Student: The target is a DUF559 domain-containing protein from unclassified Ignavibacteriota, possibly just one domain of it: MKFIPYNTELKLRARELRKRLTKAERKIWADFLSSLNIPIKRQKVLDNYIVDFYCSKAKLVIEVDGDSHSTKDGIEYDEHRTAVLESFGLEVIRFTNDEVLFEFNKVQDTIIEKIASKAGIGIEELI

The starting binder is a nanobody, numbered sequentially along its chain: DVQLQASGGGSVQAGGSLRLSCVASQNIQSFNRLGWYRQVPGSQRERVALIFRSYIYAAGSVEGRFTISRDNAKNSIYLQMNNLKPEDSAVYYCRAARGGEYWGQGTQVTVSS

The predicted pose of the binder on its target:
Amino acid sequence: MKFIPYNTELKLRARELRKRLTKAERKIWADFLSSLNIPIKRQKVLDNYIVDFYCSKAKLVIEVDGDSHSTKDGIEYDEHRTAVLESFGLEVIRFTNDEVLFEFNKVQDTIIEKIASKAGIGIEELI
Amino acid sequence: DVQLQASGGGSVQAGGSLRLSCVASQNIQSFNRLGWYRQVPGSQRERVALIFRSYIYAAGSVEGRFTISRDNAKNSIYLQMNNLKPEDSAVYYCRAARGGEYWGQGTQVTVSS
């Protein structure tokens, strides 16, 4: 899938969000995702959603979420959002801020194994 | 800025061993990639061995013969090279990366038959 339709109004908002990444989002990008041997986009607009990180070759969305899953409304929104993204052939994986900040090695291992599997490449090639 | 100083190269007969060292000016625990590369004049640098977090990788041509390791207390990265062959002759460079990358200045390894 080379192109997913997107809401052009969200482009300006996505640019603003890229300037205001949370501490966890900054850490995972600067210390890991930006240095992988595969293109990863930050704050990518897909359809009517802005996703934290997107790897098109692996068809993978990576999200770093806070406590949004603690409410029924937040859970329903995330489930609908995931369903829409999955309709474009994407997989969504999520990590909490605490996982990124305090269990970073595990987060890295999970992401690299997922990308390698989905993109059909060896881990050595990816790192 | 990070500086890497490679050493331990030299001349050795085929079948011999050498241990390369690379000392970093900053804490190497801050890097998610530590590696050794080699280059023969006129060719591109090739990766020889890599530490990536908990993963250790070696090129097929050196697997079983070369071992990469680290000593965090000494801010040092090592390459133990055993059963050396003439085709292992090259300049060896250490590398440390975390978003940007830093390279050592290289150390020459020459293996004679």
């Amino acid at each position: 899938m080379k192109f997913i339709p997107y809401n052009t109004e969200l482009k300006l908002r996505a640019r603003e969000l890229r300037k205001r990444l949370t501490k966890a989002e900054r850490k995972i990008w600067a210390d890991f995702l930006s240095s992988l041997n595969i293109p990863i986009k930050r704050q990518k607009v897909l359809d009517n959603y802005i996703v934290d990180f997107y790897c098109s070759k692996a068809k993978l969305v990576i999200e770093v979420d806070g406590d949004s899953h603690s409410t029924k409304d937040g859970i329903e929104y995330d489930e609908h959002r995931t369903a829409v993204l999955e309709s474009f052939g994407l997989e969504v994986i999520r990590f909490t801020n605490d996982e990124v900040l305090f269990e970073f090695n595990k987060v890295q291992d999970t992401i690299i194994e997922k990308i390698a599997s989905k993109a059909g490449i060896g881990i050595e090639e990816l790192i | 800025d990070v500086q890497l100083q490679a050493s331990g190269g030299g001349s050795v007969q085929a079948g011999g061993s050498l241990r390369l060292s690379c000392v970093a000016s900053q804490n190497i625990q801050s890097f998610n990639r530590l590696g050794w590369y080699r280059q023969v004049p006129g060719s591109q640098r090739e990766r020889v061995a890599l530490i990536f977090r908990s993963y250790i990788y070696a090129a097929g041509s050196v697997e079983g013969r070369f071992t990469i390791s680290r000593d965090n207390a000494k801010n040092s990265i090592y390459l133990q090279m055993n059963n050396l062959k003439p085709e292992d002759s090259a300049v060896y460079y250490c590398r440390a990366a975390r978003g940007g990358e830093y390279w050592g200045q290289g150390t020459q390894v020459t293996v004679s038959s």

Where is the site?

Tutor: It spans the target's helical Ala30, Asp31, Ser35, Asn105, Gln108, Asp109, Ile112 and Glu124, plus loop residues Phe32, Leu36, Asn37 and Ile127. Every structure and outcome here is a prediction, not a measurement. Each mutant is compared with the parent sequence, the best design up to that point.

Student: What does Y55K do in the binder's CDR2?

Tutor: Tyr55 has no known partners, because the starting design cannot be placed reliably. The mutant ranks higher and becomes the parent sequence. Lys55 makes no consistent contact with the target, so contacts don't explain the gain.

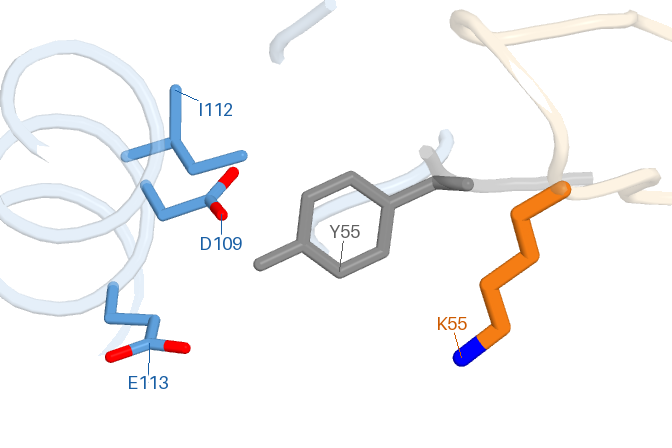
Y55K near target Asp109, Ile112 and Glu113, with the old side chain gray, the new one orange and target residues blue. The close-ups each come from a single predicted structure, whose polar contacts are dashed; the description keeps to bonds found in a majority of the models.

Student: And R53N+G99N?

Tutor: In CDR2, Arg53 rests against target Asn105, hydrogen-bonds to Gln108 and forms a salt bridge with Asp109. In CDR3, Gly99 makes backbone hydrogen bonds with target Ala30, Ser34 and Ser35. The pair ranks lower, and its placement is uncertain. Either edit could be responsible.

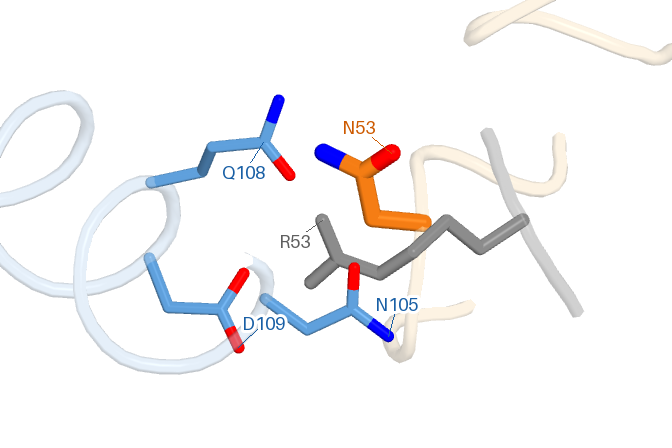
R53N near target Asn105, Gln108 and Asp109.

Student: What about G99K alone?

Tutor: It replaces that same backbone-bonded glycine, and ranks lower, with no dependable binding mode. Glycine may let the two backbones approach more closely than a side chain would allow.

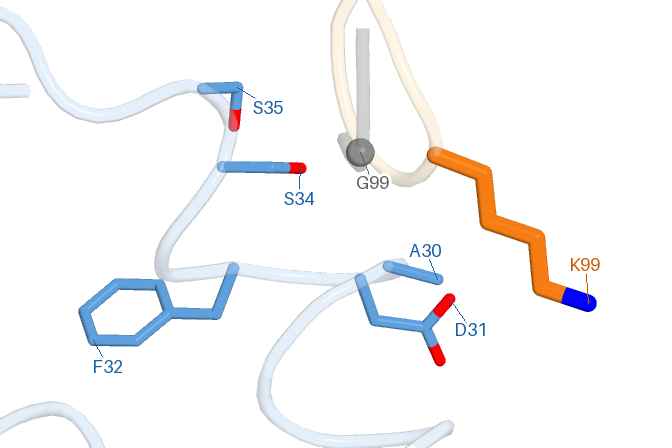
G99K near target Ala30, Ser34 and Ser35.

Student: How does R33Y fare?

Tutor: Arg33, in CDR1, hydrogen-bonds to target Ser35 and lies against Ile127. With tyrosine the design ranks far lower and has no clear placement. A rigid, neutral ring may be a poor substitute for a flexible, positive chain here.

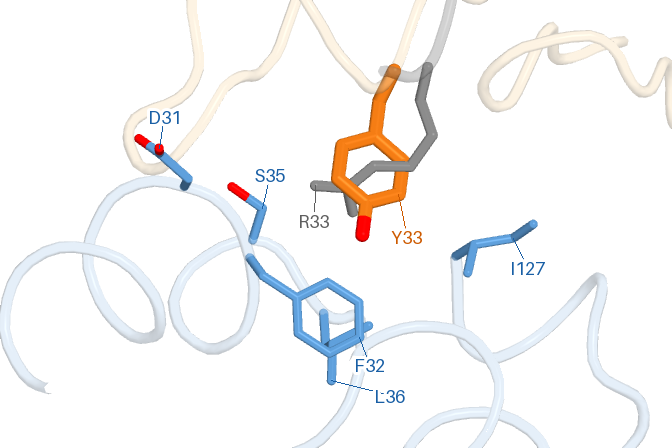
R33Y near target Ser35 and Ile127.

Student: And next door, N32R?

Tutor: The binder's Asn32 only grazes target Asp31, Phe32 and Gln108. This mutant ranks far lower, leaving the complex uncertain. Arginine may be too long for the space, so a light contact need not mean spare room.

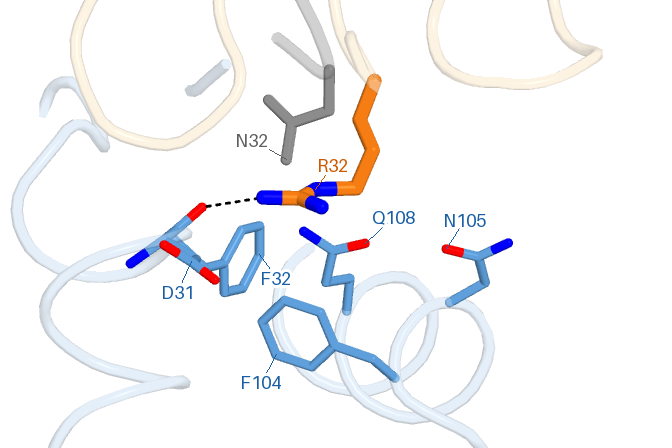
N32R near target Asp31, Phe32 and Gln108.

Student: What happens with L50V+Y57E in CDR2?

Tutor: Leu50 and Tyr57 both lean on target Ile127, and Tyr57 also meets Glu124. The result ranks far lower, without a trustworthy pose. Valine may fall short of Ile127, or the new glutamate may repel target Glu124; the pair cannot tell us which.

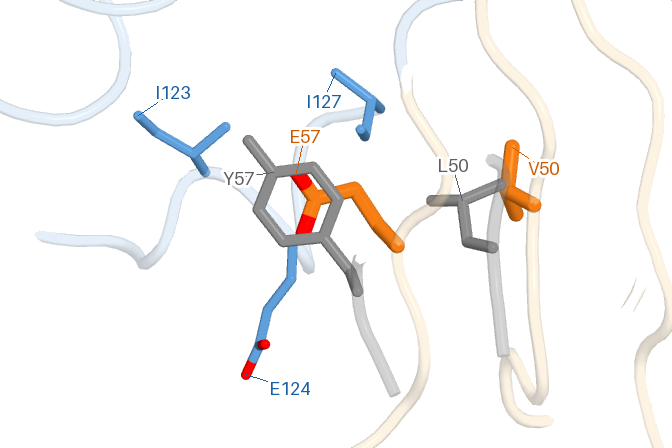
L50V+Y57E near target Ile123, Glu124 and Ile127.

Student: How about G99R+G100L?

Tutor: Gly99 holds the backbone bonds to target Ala30, Ser34 and Ser35, while Gly100 just brushes those residues. Together the edits rank far lower, and no clear pose emerges. Two bulky side chains could crowd the turn or restrict its shape.

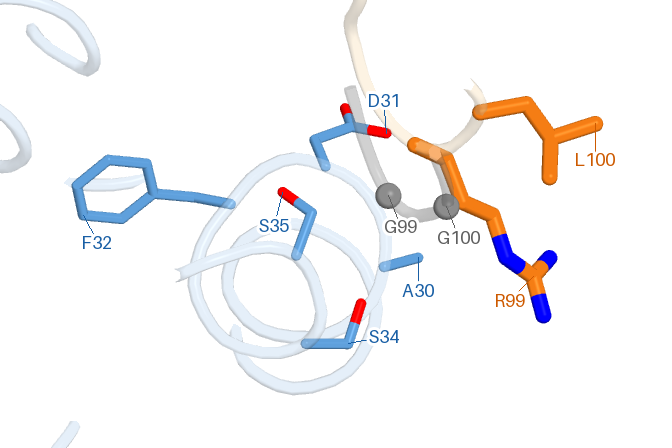
G99R+G100L near target Ala30, Ser34 and Ser35.

Student: And R33K+Y57E?

Tutor: Arg33 contacts target Ser35 and Ile127, and Tyr57 contacts Glu124 and Ile127. The combination ranks lower, again with uncertain placement. Y57E has now appeared in two lower-ranking pairs, which makes it a suspect without isolating it.

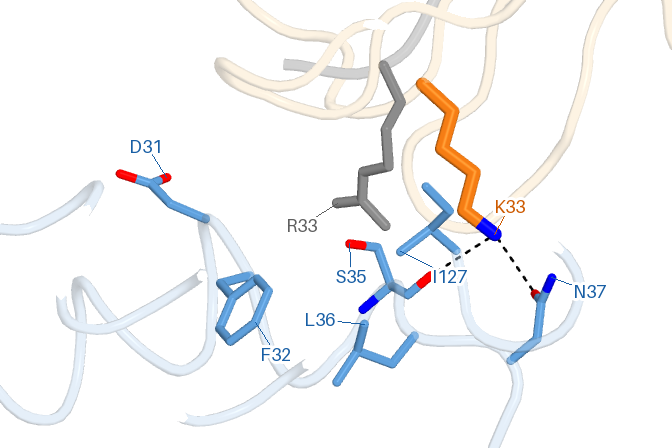
R33K near target Ser35 and Ile127.

Student: What comes of N32T+R53K?

Tutor: Asn32 lightly touches target Asp31, Phe32 and Gln108, while Arg53 engages Asn105, Gln108 and Asp109. This one ranks far lower and cannot be placed with confidence. Charge is preserved, so shape or hydrogen-bond geometry at either position may matter.

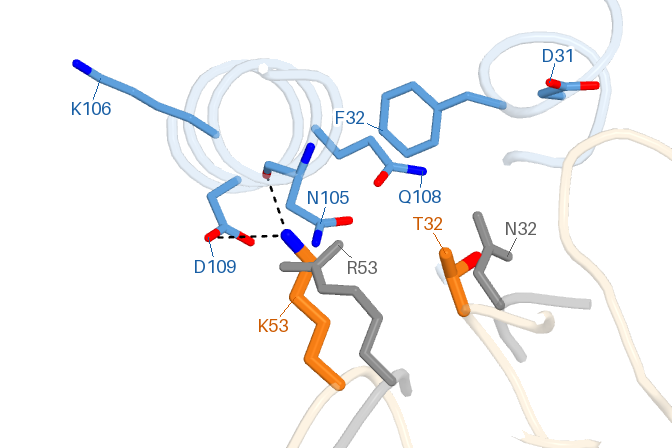
N32T+R53K near target Asp31, Phe32, Gln108 and Asp109.

Student: What does G99R do by itself?

Tutor: It removes the glycine bonded to target Ala30, Ser34 and Ser35. The design ranks lower and lacks a reliable pose. Every replacement of Gly99 has come with a drop, which suggests little tolerance for a side chain.

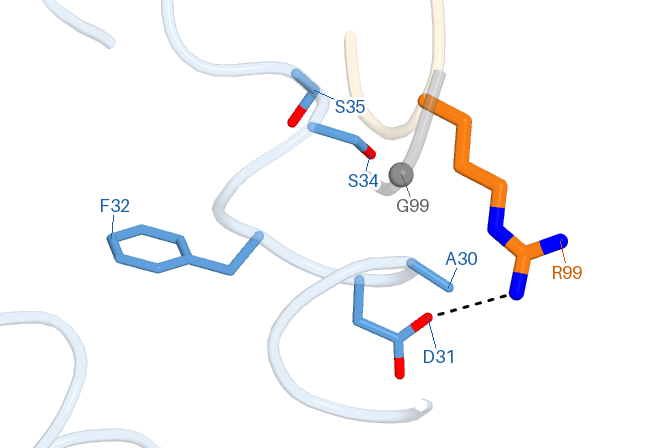
G99R near target Ala30, Ser34 and Ser35.

Student: And R53N+K55F?

Tutor: Arg53 has its contacts with target Asn105, Gln108 and Asp109, whereas Lys55 has no regular partner. The mutant ranks far higher and is the new parent sequence. Asn53 still rests on Asn105 and hydrogen-bonds to Gln108 and Asp109, and Phe55 meets target Ile123.

Elsewhere, binder Asn32 gains a hydrogen bond to target Gln108. Binder Arg47 trades a salt bridge with target Glu125 for a bond to Glu124's backbone, and binder Tyr57 and Arg95 let go of target Ile127. New hydrophobic packing plausibly helps, though neither edit is isolated. The salt bridge at binder position 53 appears dispensable.

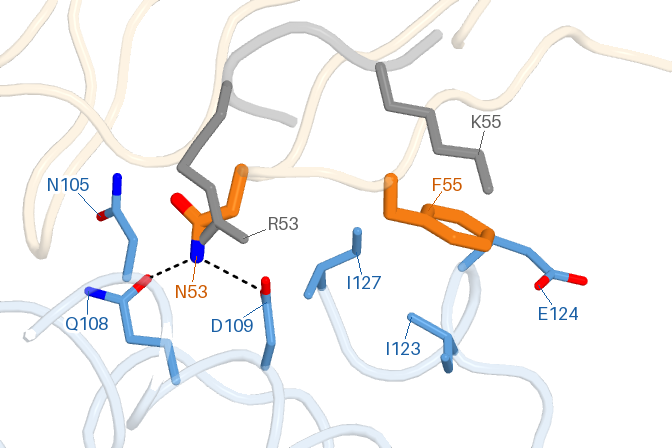
R53N+K55F near target Asn105, Gln108, Asp109 and Ile123.

Student: What about N53Y+Y57R?

Tutor: Asn53 bonds to target Gln108 and Asp109 and touches Asn105; Tyr57 lies against Glu124. These edits rank far lower, with no convincing placement. A ring at 53 may disrupt the polar network, or the ring at 57 may be missed.

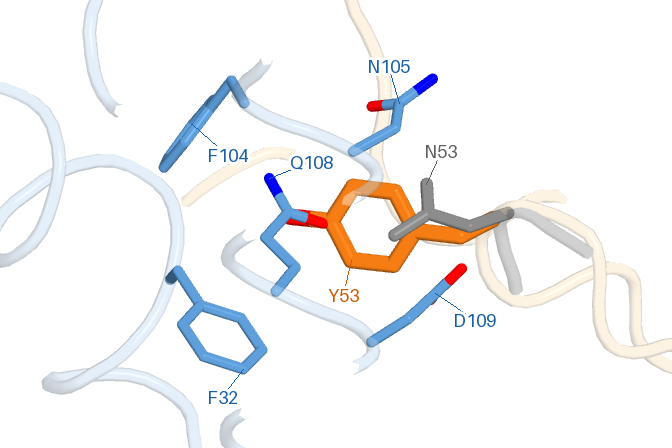
N53Y near target Asn105, Gln108 and Asp109.

Student: How does R33K+S54H do?

Tutor: Arg33 hydrogen-bonds to target Ser35, and CDR2's Ser54 to Asp109. Ranking far higher, this mutant takes over as the parent sequence. The binder shifts: Lys33 lies against target Ser35 and bonds to its backbone, while His54 bonds to Asn105 and Asp109 and packs against Asn105 and Gln108.

Binder Asn32 switches from target Gln108 to Ser35, and binder Phe52 moves from target Ile112 to Ser35 and Leu36. Histidine may suit this helix because its ring can both pack and hydrogen-bond, but the credit belongs to the pair.

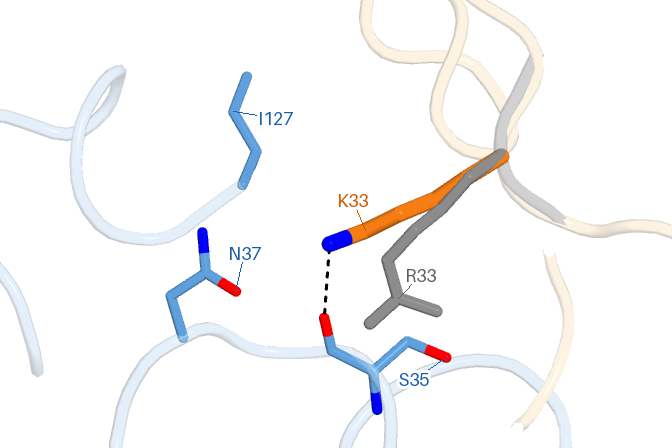
R33K near target Ser35, Asn37 and Ile127.

Student: And N32S+H54S?

Tutor: Asn32 now bonds to target Ser35 and the backbone of Asp31, and His54 to Asn105 and Asp109. The double serine mutant ranks far lower. In a shifted pose, Ser32 bonds to target Gln108 and Ser54 only to Asp109, while binder Lys33 and Phe52 lose target Ser35. The shorter side chains seem unable to hold both parts of the site together.

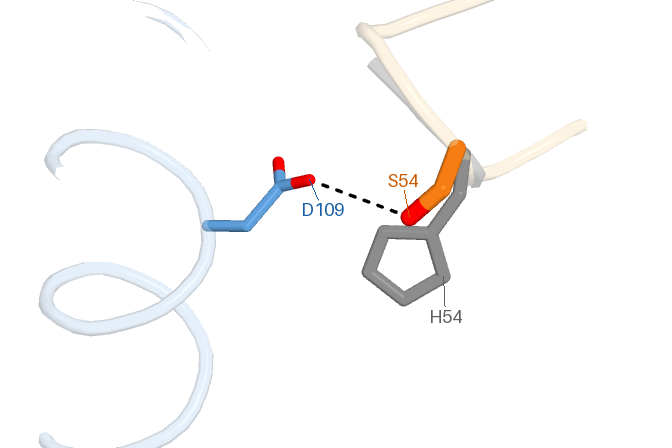
H54S near target Asp109.

Student: What does F55R do?

Tutor: In the current pose, Phe55 lies across target Gln108, Asp109 and Ile112. Arginine there ranks far lower. It forms salt bridges with target Asp109 and Glu113, but the binder moves, and its Phe52 leaves target Ser35 and Leu36 for Ile112. Exposed salt bridges often gain little over contact with water, and these apparently cannot replace the ring's packing.

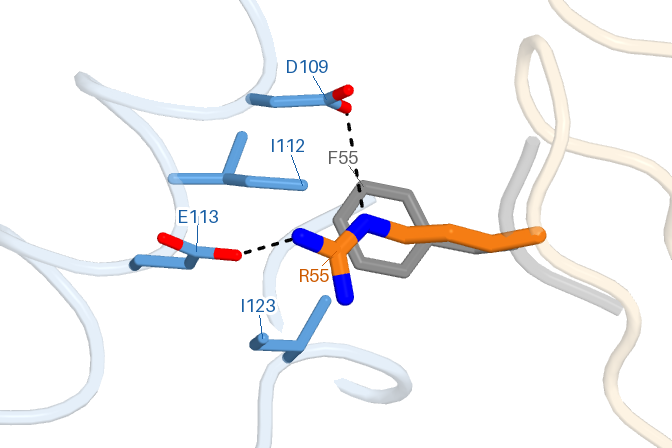
F55R near target Asp109, Ile112 and Glu113.

Student: And F55N?

Tutor: It swaps out the same ring on target Gln108, Asp109 and Ile112. The mutant ranks far lower, and its pose is unresolved. A small amide probably cannot cover that surface. These two single edits support phenylalanine's importance, although the starting tyrosine suggests that a ring alone is not enough.

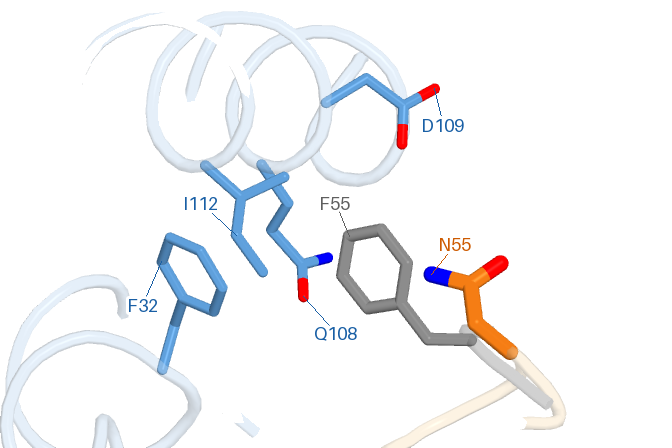
F55N near target Gln108, Asp109 and Ile112.

Student: Which design is best overall?

Tutor: The one carrying R33K+R53N+S54H+Y55F, which ranks far higher than the start and has a confidently predicted interface: DVQLQASGGGSVQAGGSLRLSCVASQNIQSFNKLGWYRQVPGSQRERVALIFNHFIYAAGSVEGRFTISRDNAKNSIYLQMNNLKPEDSAVYYCRAARGGEYWGQGTQVTVSS

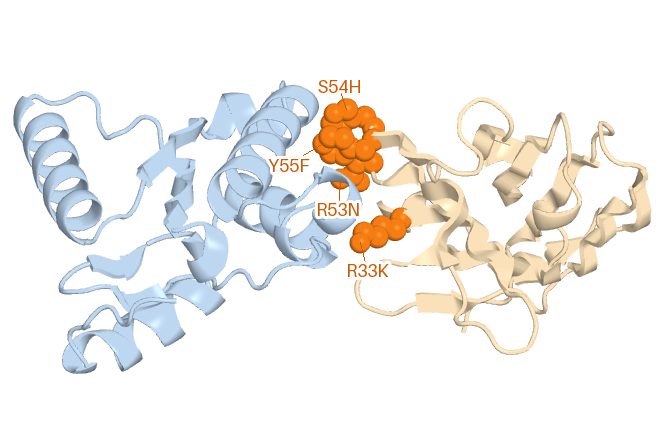
The final complex, with the target pale blue, the binder pale orange and side chains that differ from the start as orange spheres.

Student: So what does this target want from a binder?

Tutor: The predictions favor a CDR2 that combines hydrogen bonding with nonpolar packing. Binder Asn53 and His54 supply compact polar groups for target Asn105, Gln108 and Asp109, and Phe55 supplies a nonpolar ring reaching Ile112. Binder Phe52 covers target Phe32, Ser35, Leu36 and Ile127, with Leu50 and Tyr57 also against Ile127.

Around that core, binder Asn32 and Lys33 offer hydrogen bonds to target Ser35. Binder Arg98 pairs with target Asp31, and framework Arg47 bonds to the backbone of target Glu124 and Ile127, though Arg98, Arg47 and Phe52 are never varied.

The predictions disfavor arginine at binder position 32, tyrosine at 33, charged or small polar replacements for Phe55 and, in the earlier pose, side chains at 99. Replacing Tyr57 with a charged residue also looks unfavorable, but that evidence comes only from paired edits.